Side chain changes in an antibody Fv designed against a DUF3263 protein

The target was a DUF3263 domain-containing protein from Pseudoclavibacter: MINARARALLEFEAANPGRDLPKLDKIRRLGLTPEGYESRLEQLVADVDVMAEYPELVYRYWNQRRENGSRR

The starting binder was an antibody Fv: VH: EVQLVQSGAEVKKPGESLKISCKGSGYIFTEAITGWVRQMPGKGLEWMGIINAEPNNTRYSPSFQGQVTISADKSITTAYLQWSSLKASDTAMYYCARYELVPGQLKADLWGQGTLVTVSS VL: DIVMTQTPLSSPVTLGQPASISCRSSQSLTRSNGVRQLSWLQQRPGQPPRLLIYEGSKRFSGVPDRFSGSGAGTDFTLKISRVEAEDVGVYYCMQRLVLPNTFGGGTKVEIK

Modelled complex:
């Protein structure tokens, strides 16, 4: 299931899809490092509940990673 | 060609274990999700659960949580549905389906031929 | 779980005449981006289900254009403009918004 903390992070990513400096500043204001944020996001996009509820986010994530040679 | 091929029909007794299979071919198994659906004789479709084979991640319908095990072996592109102790009420047709991730949804676009499981004394 | 209610349970139709199948969900299936999380499946006698319509109205590859899907929110309709003999079977709606995915009870289309 998608818990409230996970949902908040997913909603943030959906609203802030880029990797620009304003997004990185927002991530730091959430108390996360960019690496910690990315690690949590990577775990979430592998979850079938997240794939079902956030298909656009997960689809975008996989395409970006596929272009960079990253495949899970 | 893209297909899902399920294992053959099974005739079992109550209390026996069973593991049925769904082999995917013609696509990258680890990039798709495999699901299982039950259809009791003369009844509609019931969603049982889905599995992502890499990383291994499953989700069951509450009605089937603890009643069956869904698993996968990515090395042979095969998903499984398993009972530790069959009941007569498990008599049904079981279908597997492939879910393709597209921007708008997980799309159940490919279905196996079905495996008839008959459980009787 | 999202409850899906289909009507009618049975739809006997004269060959060449239209058929209309209704599906109602217990909550909206339309995401904020407008994408409808509703699929229609066809199950011909003795066959597995097959995908007809996804995202409320998009025809899957190989599906004849006599099949159309419409609706949004909680109310969706599948229409067959001219029923052919090969259209006999049971039709299911399926919500794709959240897990567990859930099906409608089915609508049997038959030639009278």
């Amino acid at each position: 299931m998608i818990n409230a903390r996970a949902r908040a992070l997913l909603e943030f990513e959906a609203a802030n899809p880029g990797r620009d400096l304003p997004k990185l500043d927002k991530i730091r204001r959430l108390g996360l490092t960019p690496e910690g944020y990315e690690s949590r996001l990577e775990q979430l996009v592998a979850d079938v509940d997240v794939m079902a509820e956030y298909p656009e986010l997960v689809y975008r994530y996989w395409n970006q990673r596929r272009e960079n040679g990253s495949r899970r | 060609e893209v297909q899902l091929v399920q294992s053959g029909a099974e005739v079992k007794k109550p209390g026996e274990s069973l593991k049925i299979s769904c082999k995917g071919s013609g696509y990258i198994f680890t990039e798709a999700i495999t699901g299982w659906v039950r259809q009791m004789p003369g009844k509609g479709l019931e969603w049982m659960g889905i599995i992502n084979a890499e990383p291994n991640n499953t989700r069951y319908s509450p009605s089937f949580q603890g009643q069956v095990t869904i698993s996968a072996d990515k090395s042979i592109t095969t998903a499984y549905l398993q009972w530790s102790s069959l009941k007569a009420s498990d008599t049904a047709m079981y279908y597997c389906a492939r879910y393709e991730l597209v921007p708008g949804q997980l799309k159940a676009d490919l279905w196996g031929q079905g495996t008839l499981v008959t459980v009787s004394s | 779980d999202i409850v899906m209610t289909q009507t009618p349970l049975s739809s006997p139709v004269t060959l060449g005449q239209p058929a209309s199948i209704s599906c109602r969900s217990s909550q909206s299936l339309t995401r904020s981006n407008g994408v409808r999380q509703l699929s229609w499946l066809q199950q011909r006698p003795g066959q597995p289900p097959r995908l007809l319509i996804y995202e409320g109205s998009k025809r899957f590859s190989g599906v004849p254009d006599r099949f159309s899907g419409s609706g949004a929110g909680t109310d969706f309709t599948l229409k067959i403009s001219r029923v052919e003999a090969e259209d006999v079977g049971v039709y299911y709606c399926m919500q794709r918004l959240v897990l567990p995915n859930t099906f409608g009870g089915g609508t049997k289309v038959e030639i009278k």

The site was a mostly helical surface on which the target's nonpolar A46, V48, M51, A52, P55, V58 and Y59 lay among the acidic D47, D49, E53 and E56. All three VH loops reached the target, along with CDR-L1 and CDR-L3 of VL. Binder residues are marked VH or VL, and numbering runs sequentially along each chain.

The structures and outcomes here were all predictions, with no affinity experiments behind them. Each mutant was made from, and compared with, the best design so far, called the reference.

VH Q105L, in CDR-H3, was predicted to be severely damaging. The glutamine had only grazed target P55, yet with leucine the binder could not be placed reliably. So slight a contact did not explain the result, though the polar side chain may have supported the shape of the loop.

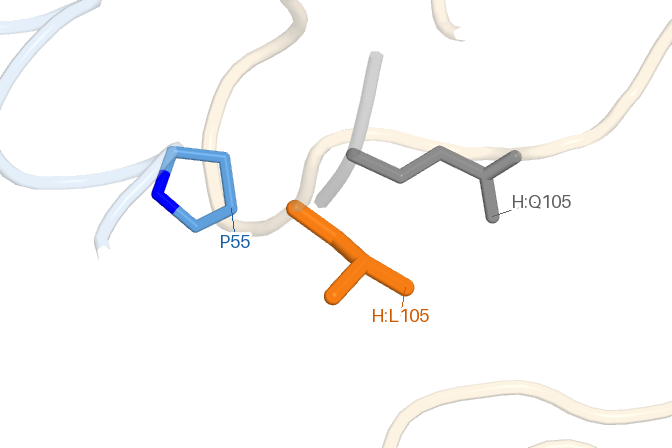
VH Q105L is shown near target P55, with the old side chain gray, the new one orange and the target blue. Throughout, dashed lines are the polar contacts of just the one model drawn; the discussion ignores those that don't recur across predictions.

VH V102T, in the same loop, was expected to help, and the mutant became the reference. Threonine kept the branched shape of valine while replacing a methyl with a hydroxyl. Both residues merely brushed target P55 and Y59, so the contacts offered no reason for the gain.

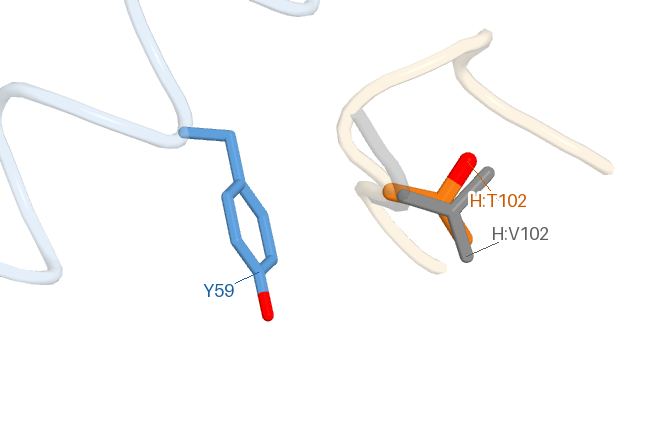
VH V102T is shown beside target Y59.

VH N52F, in CDR-H2, was expected to hurt badly. The asparagine had hydrogen bonded to the backbone of target A46, and the mutant gave no dependable model of the complex. Phenylalanine could not supply that bond, and its ring may also have been too large for the space.

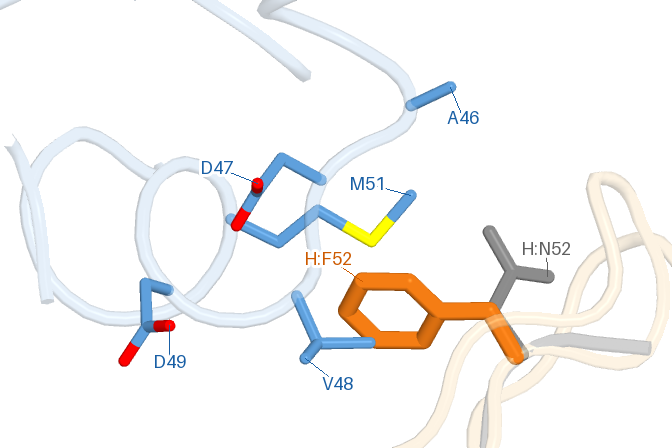
VH N52F is laid onto the reference pose, with target A46, D47, V48, D49 and M51.

The CDR-H3 pair VH L101R and VH L106D was predicted to be damaging. VH L101 had rested on target P55, V58 and Y59, whereas the arginine lay against A46, M51 and W62. VH L106 had covered target M51 and A52, whereas the aspartate found no lasting partner. The binder shifted, gaining CDR-H2 contacts but losing the hydrogen bonds from VH P103 and VL R31 to the target backbone. Charges probably suited this nonpolar patch poorly, although neither mutation was tested alone.

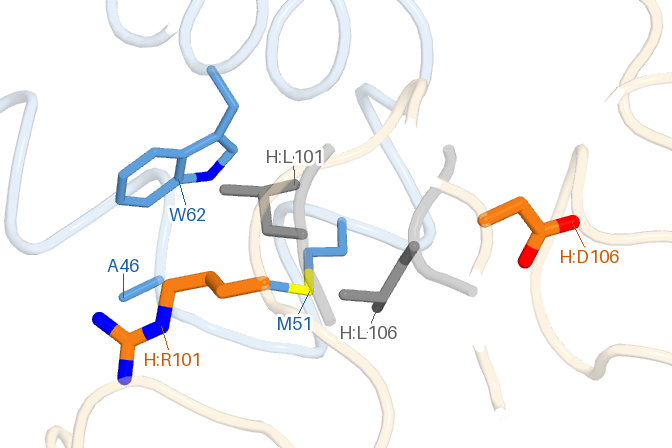
VH L101R and VH L106D are shown with target A46, M51 and W62, the old binder laid onto the new pose.

VH L106M was expected to hurt. Methionine still lay against target M51 and A52, but elsewhere VL V98 lost its contact with target E53. Nonpolar character alone was apparently not enough, and the branched shape of leucine may have seated the neighbouring loops better.

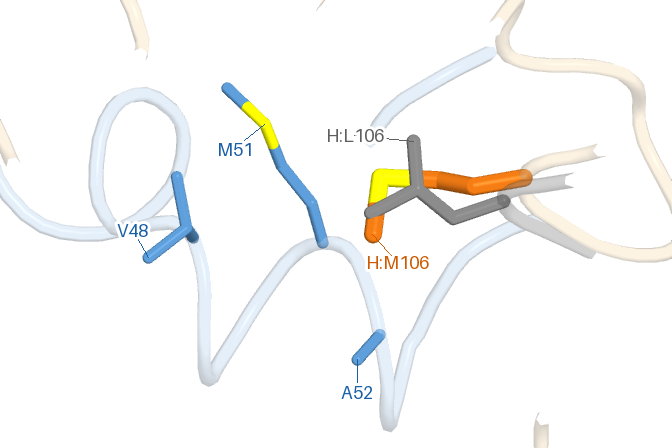
VH L106M is shown against target V48, M51 and A52.

Together, VH N57T and VH R59K in CDR-H2 were predicted to be damaging. Lysine preserved the arginine's packing and salt bridge with target D49. Threonine, however, only skimmed target A46 and V48, where asparagine had packed against V48 and hydrogen bonded to its backbone. That loss seemed the likelier cause, but the pair did not isolate it.

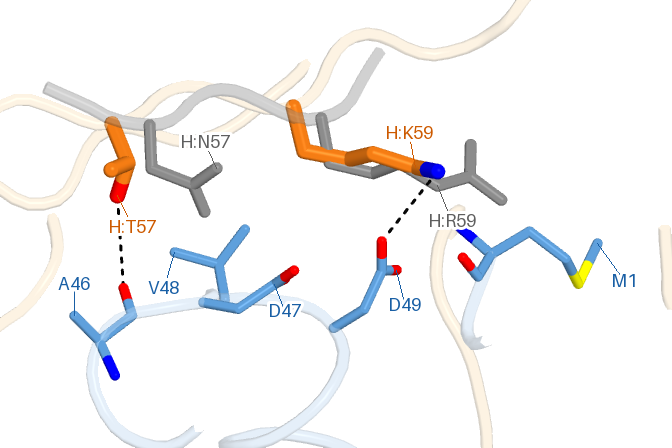
VH R59K and VH N57T are shown with target M1, A46, D47, V48 and D49.

Combining VH I33W in CDR-H1 with VH G104A in CDR-H3 was expected to hurt. Tryptophan kept the isoleucine's contact with target M51 and also reached V48, as did VH R59. Alanine, like glycine, hardly met target P55. Meanwhile VH P55 left target A46, and VH N57 lost both its bond and its packing with target V48. The large ring may have displaced CDR-H2, though a contribution from the alanine could not be excluded.

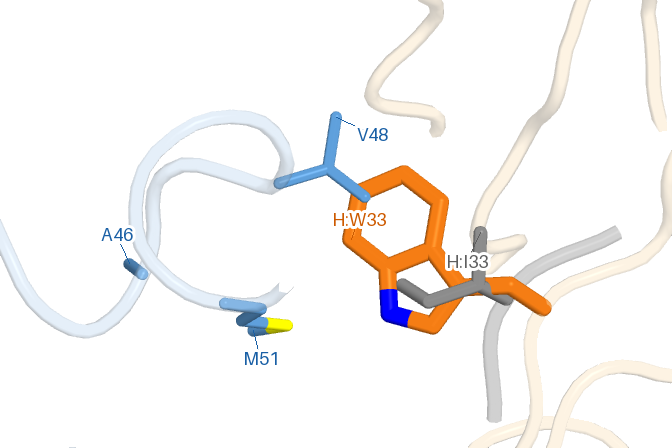
VH I33W is shown with target A46, V48 and M51.

VH N57D with VH T102R was predicted to be highly damaging. No trustworthy pose remained. Aspartate removed the amide that had bonded to the backbone of target V48 and put a negative charge near target D47 and D49. Arginine added bulk and charge where threonine had lightly touched target P55 and Y59. Either could have been responsible.

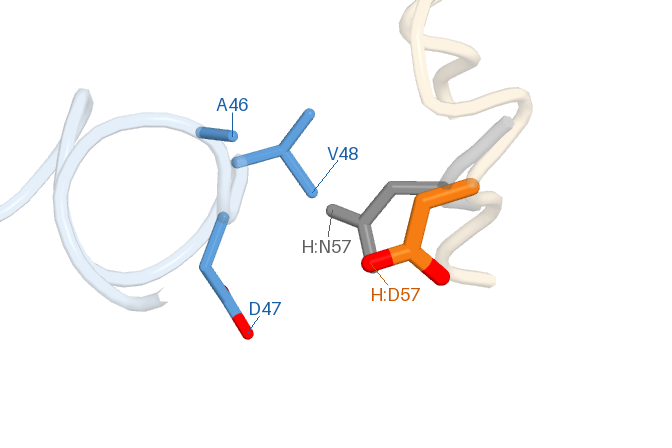
VH N57D is laid onto the reference pose, beside target A46, D47 and V48.

VL R96N, in CDR-L3, was predicted to be advantageous and was carried forward with VH V102T in the new reference. Both side chains made only glancing contact with target A52, and VL R31 stopped packing against target P55. These contacts did not account for the improvement.

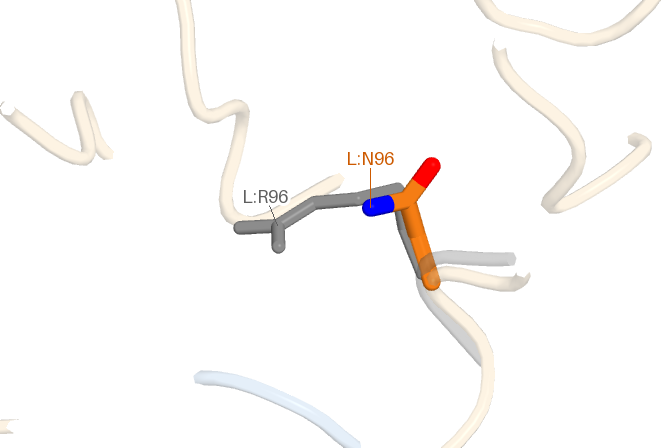
VL R96N is shown with no target residue close enough to be drawn.

VL R31V, in CDR-L1, was expected to hurt greatly. The arginine had lain against target E53 and hydrogen bonded to the backbone of A52 and E53. With valine, the binder's placement became uncertain. A short nonpolar side chain could make neither bond, and it gave up a positive charge that probably suited this acidic region.

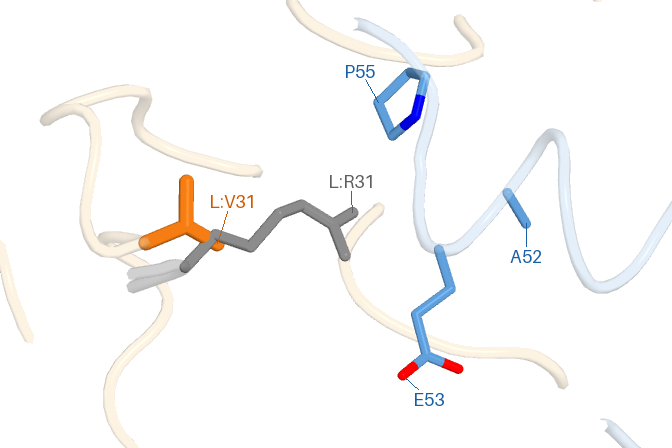
VL R31V is shown with target A52, E53 and P55.

VH P103L with VH G104R was predicted to be tolerated, with no clear change, so the reference stayed. Leucine retained the proline's backbone hydrogen bond to target E56 and its contact with Y59, and added packing against E56 and R60. Arginine, like glycine, scarcely reached target P55. VH E31 and VH L101 also gained packing, against target R66 and M51 respectively. More contact did not amount to a better design.

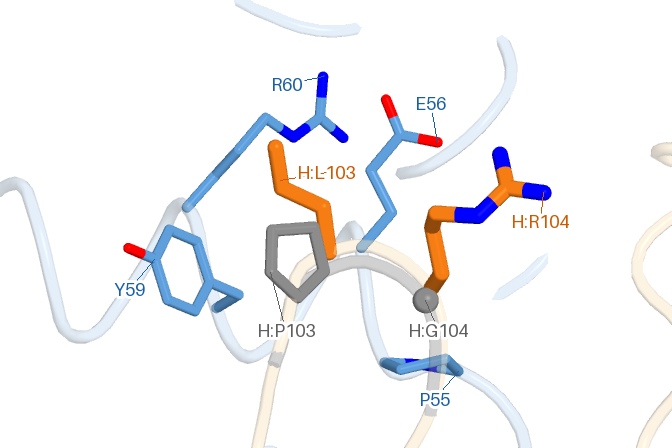
VH P103L and VH G104R are shown with target P55, E56, Y59 and R60.

Pairing VH L106V with VL N33Q in CDR-L1 was predicted to be severely damaging. In the reference, the leucine had covered target M51 and A52, while the asparagine only grazed target E56. The mutant could not be positioned with confidence. Valine may have been too short to fill the leucine's place, but the two effects were not separated.

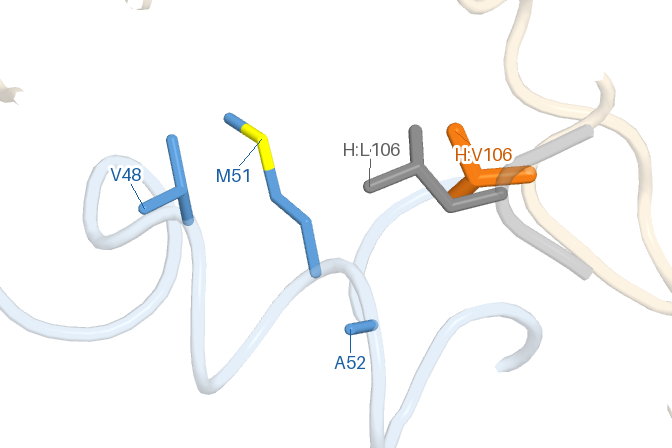
VH L106V is shown near target V48, M51 and A52.

On its own, VH L106Y was expected to hurt badly. Tyrosine made only faint contact with target M51, where leucine had packed against M51 and A52. The binder moved, and VH L101 came away from target P55, V58 and Y59. New contacts from VH N57 to target D47, and from VH R59 to target V48 and A52, did not compensate. The ring was probably too bulky for this position.

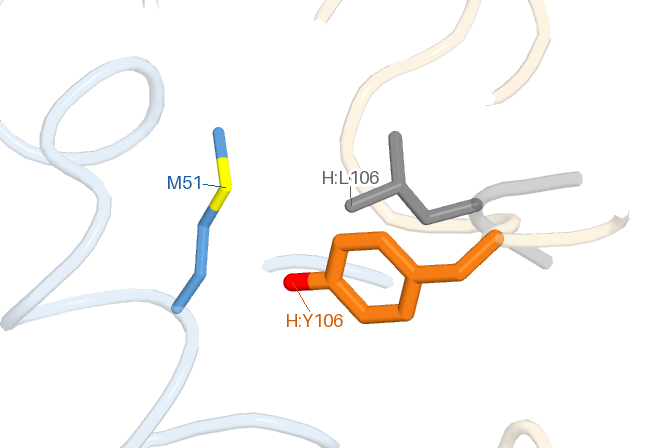
VH L106Y is shown with target M51, the old binder laid onto the new pose.

The double mutant VH N57S and VH P103S was predicted to be damaging. VH S57 kept the hydrogen bond to the backbone of target V48 but lacked the packing against D47 that asparagine made in this reference. VH S103 kept the backbone bond to target E56 and the contact with Y59, and VL N33 gained a bond to target E56. Reduced packing or a more flexible CDR-H3 might have outweighed these bonds.

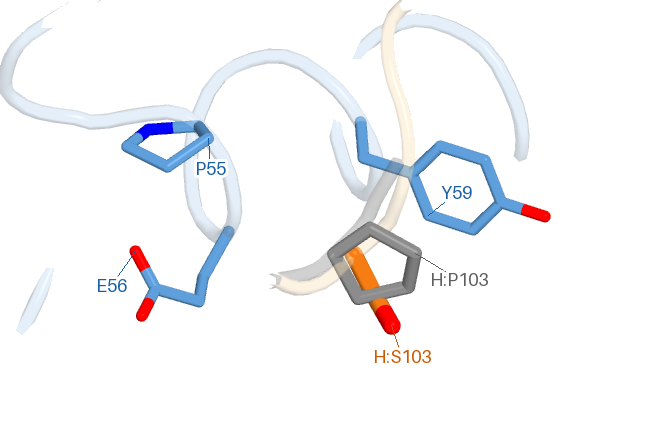
VH P103S is shown with target P55, E56 and Y59.

At the same positions, VH N57Y with VH P103N was expected to hurt severely. No reliable complex emerged to show what became of the earlier bonds to the backbone of target V48 and E56. Tyrosine may have crowded target D47 and V48, although replacing the proline could also have mattered.

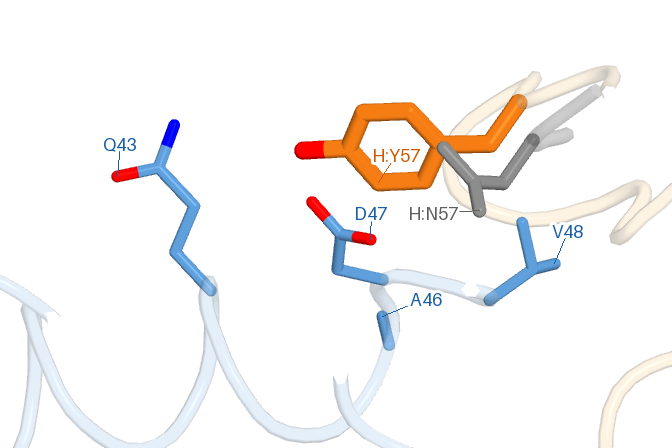
VH N57Y is shown with target Q43, A46, D47 and V48.

VH I33L in CDR-H1 with VH P55F in CDR-H2 was predicted to be advantageous, and both entered the reference. Leucine lay against target V48 and M51, as isoleucine had in the preceding reference. Phenylalanine kept the proline's contact with target A46 and extended to W62. VH L101 gained target M51, while VL L99 lost target D49. The new aromatic contact was a plausible source of the gain, but credit belonged to the pair.

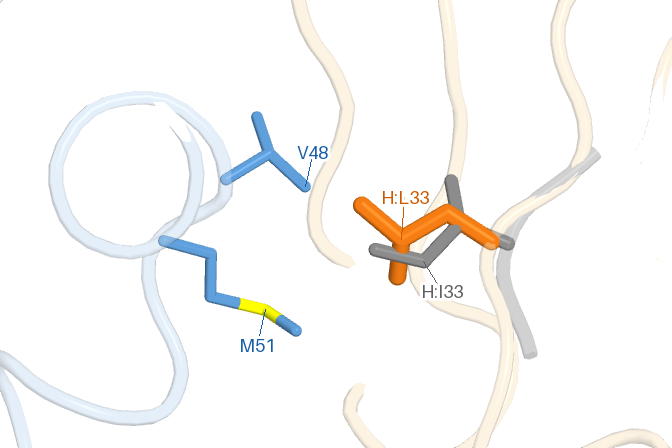
VH I33L is shown against target V48 and M51.

The best design overall carried VH I33L, VH P55F, VH V102T and VL R96N. It was predicted to be far better than the start, and its interface was modelled with confidence.

Its sequence was: VH: EVQLVQSGAEVKKPGESLKISCKGSGYIFTEALTGWVRQMPGKGLEWMGIINAEFNNTRYSPSFQGQVTISADKSITTAYLQWSSLKASDTAMYYCARYELTPGQLKADLWGQGTLVTVSS VL: DIVMTQTPLSSPVTLGQPASISCRSSQSLTRSNGVRQLSWLQQRPGQPPRLLIYEGSKRFSGVPDRFSGSGAGTDFTLKISRVEAEDVGVYYCMQNLVLPNTFGGGTKVEIK

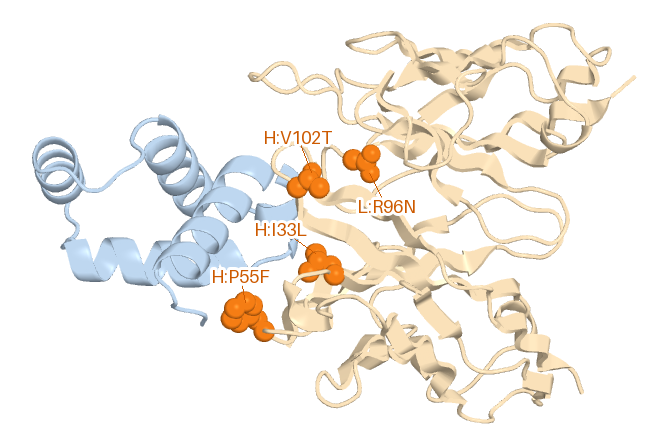
The whole final complex is shown with the target pale blue, the binder pale orange and the side chains that differ from the start as orange spheres.

For this target, the predictions favored a nonpolar centre built from medium-sized aliphatic side chains. VH L106 covered target M51 and A52, and VH L101 spanned target M51, P55, V58 and Y59. VH L33, VH I50 and VL L99 gathered around target V48. An aromatic ring was accommodated at VH F55, beside target A46 and W62.

Around that centre, they favored hydrogen bonds to the target backbone: VH N52 to A46, VH N57 to V48, VL R31 to A52 and E53, and the main chain of VH P103 to E56. Opposite charges paired VH R59 with target D49 and VH E31 with target R66. Small polar residues were preferred at VH T102 and VL N96, despite little direct contact.

The predictions argued against making VH N52, VH Q105 or VL R31 nonpolar, and against replacing VH L106, even with methionine. Every mutant that altered VH N57 fared worse, as did those with VH W33 or VH R101, although each of these also carried a second mutation.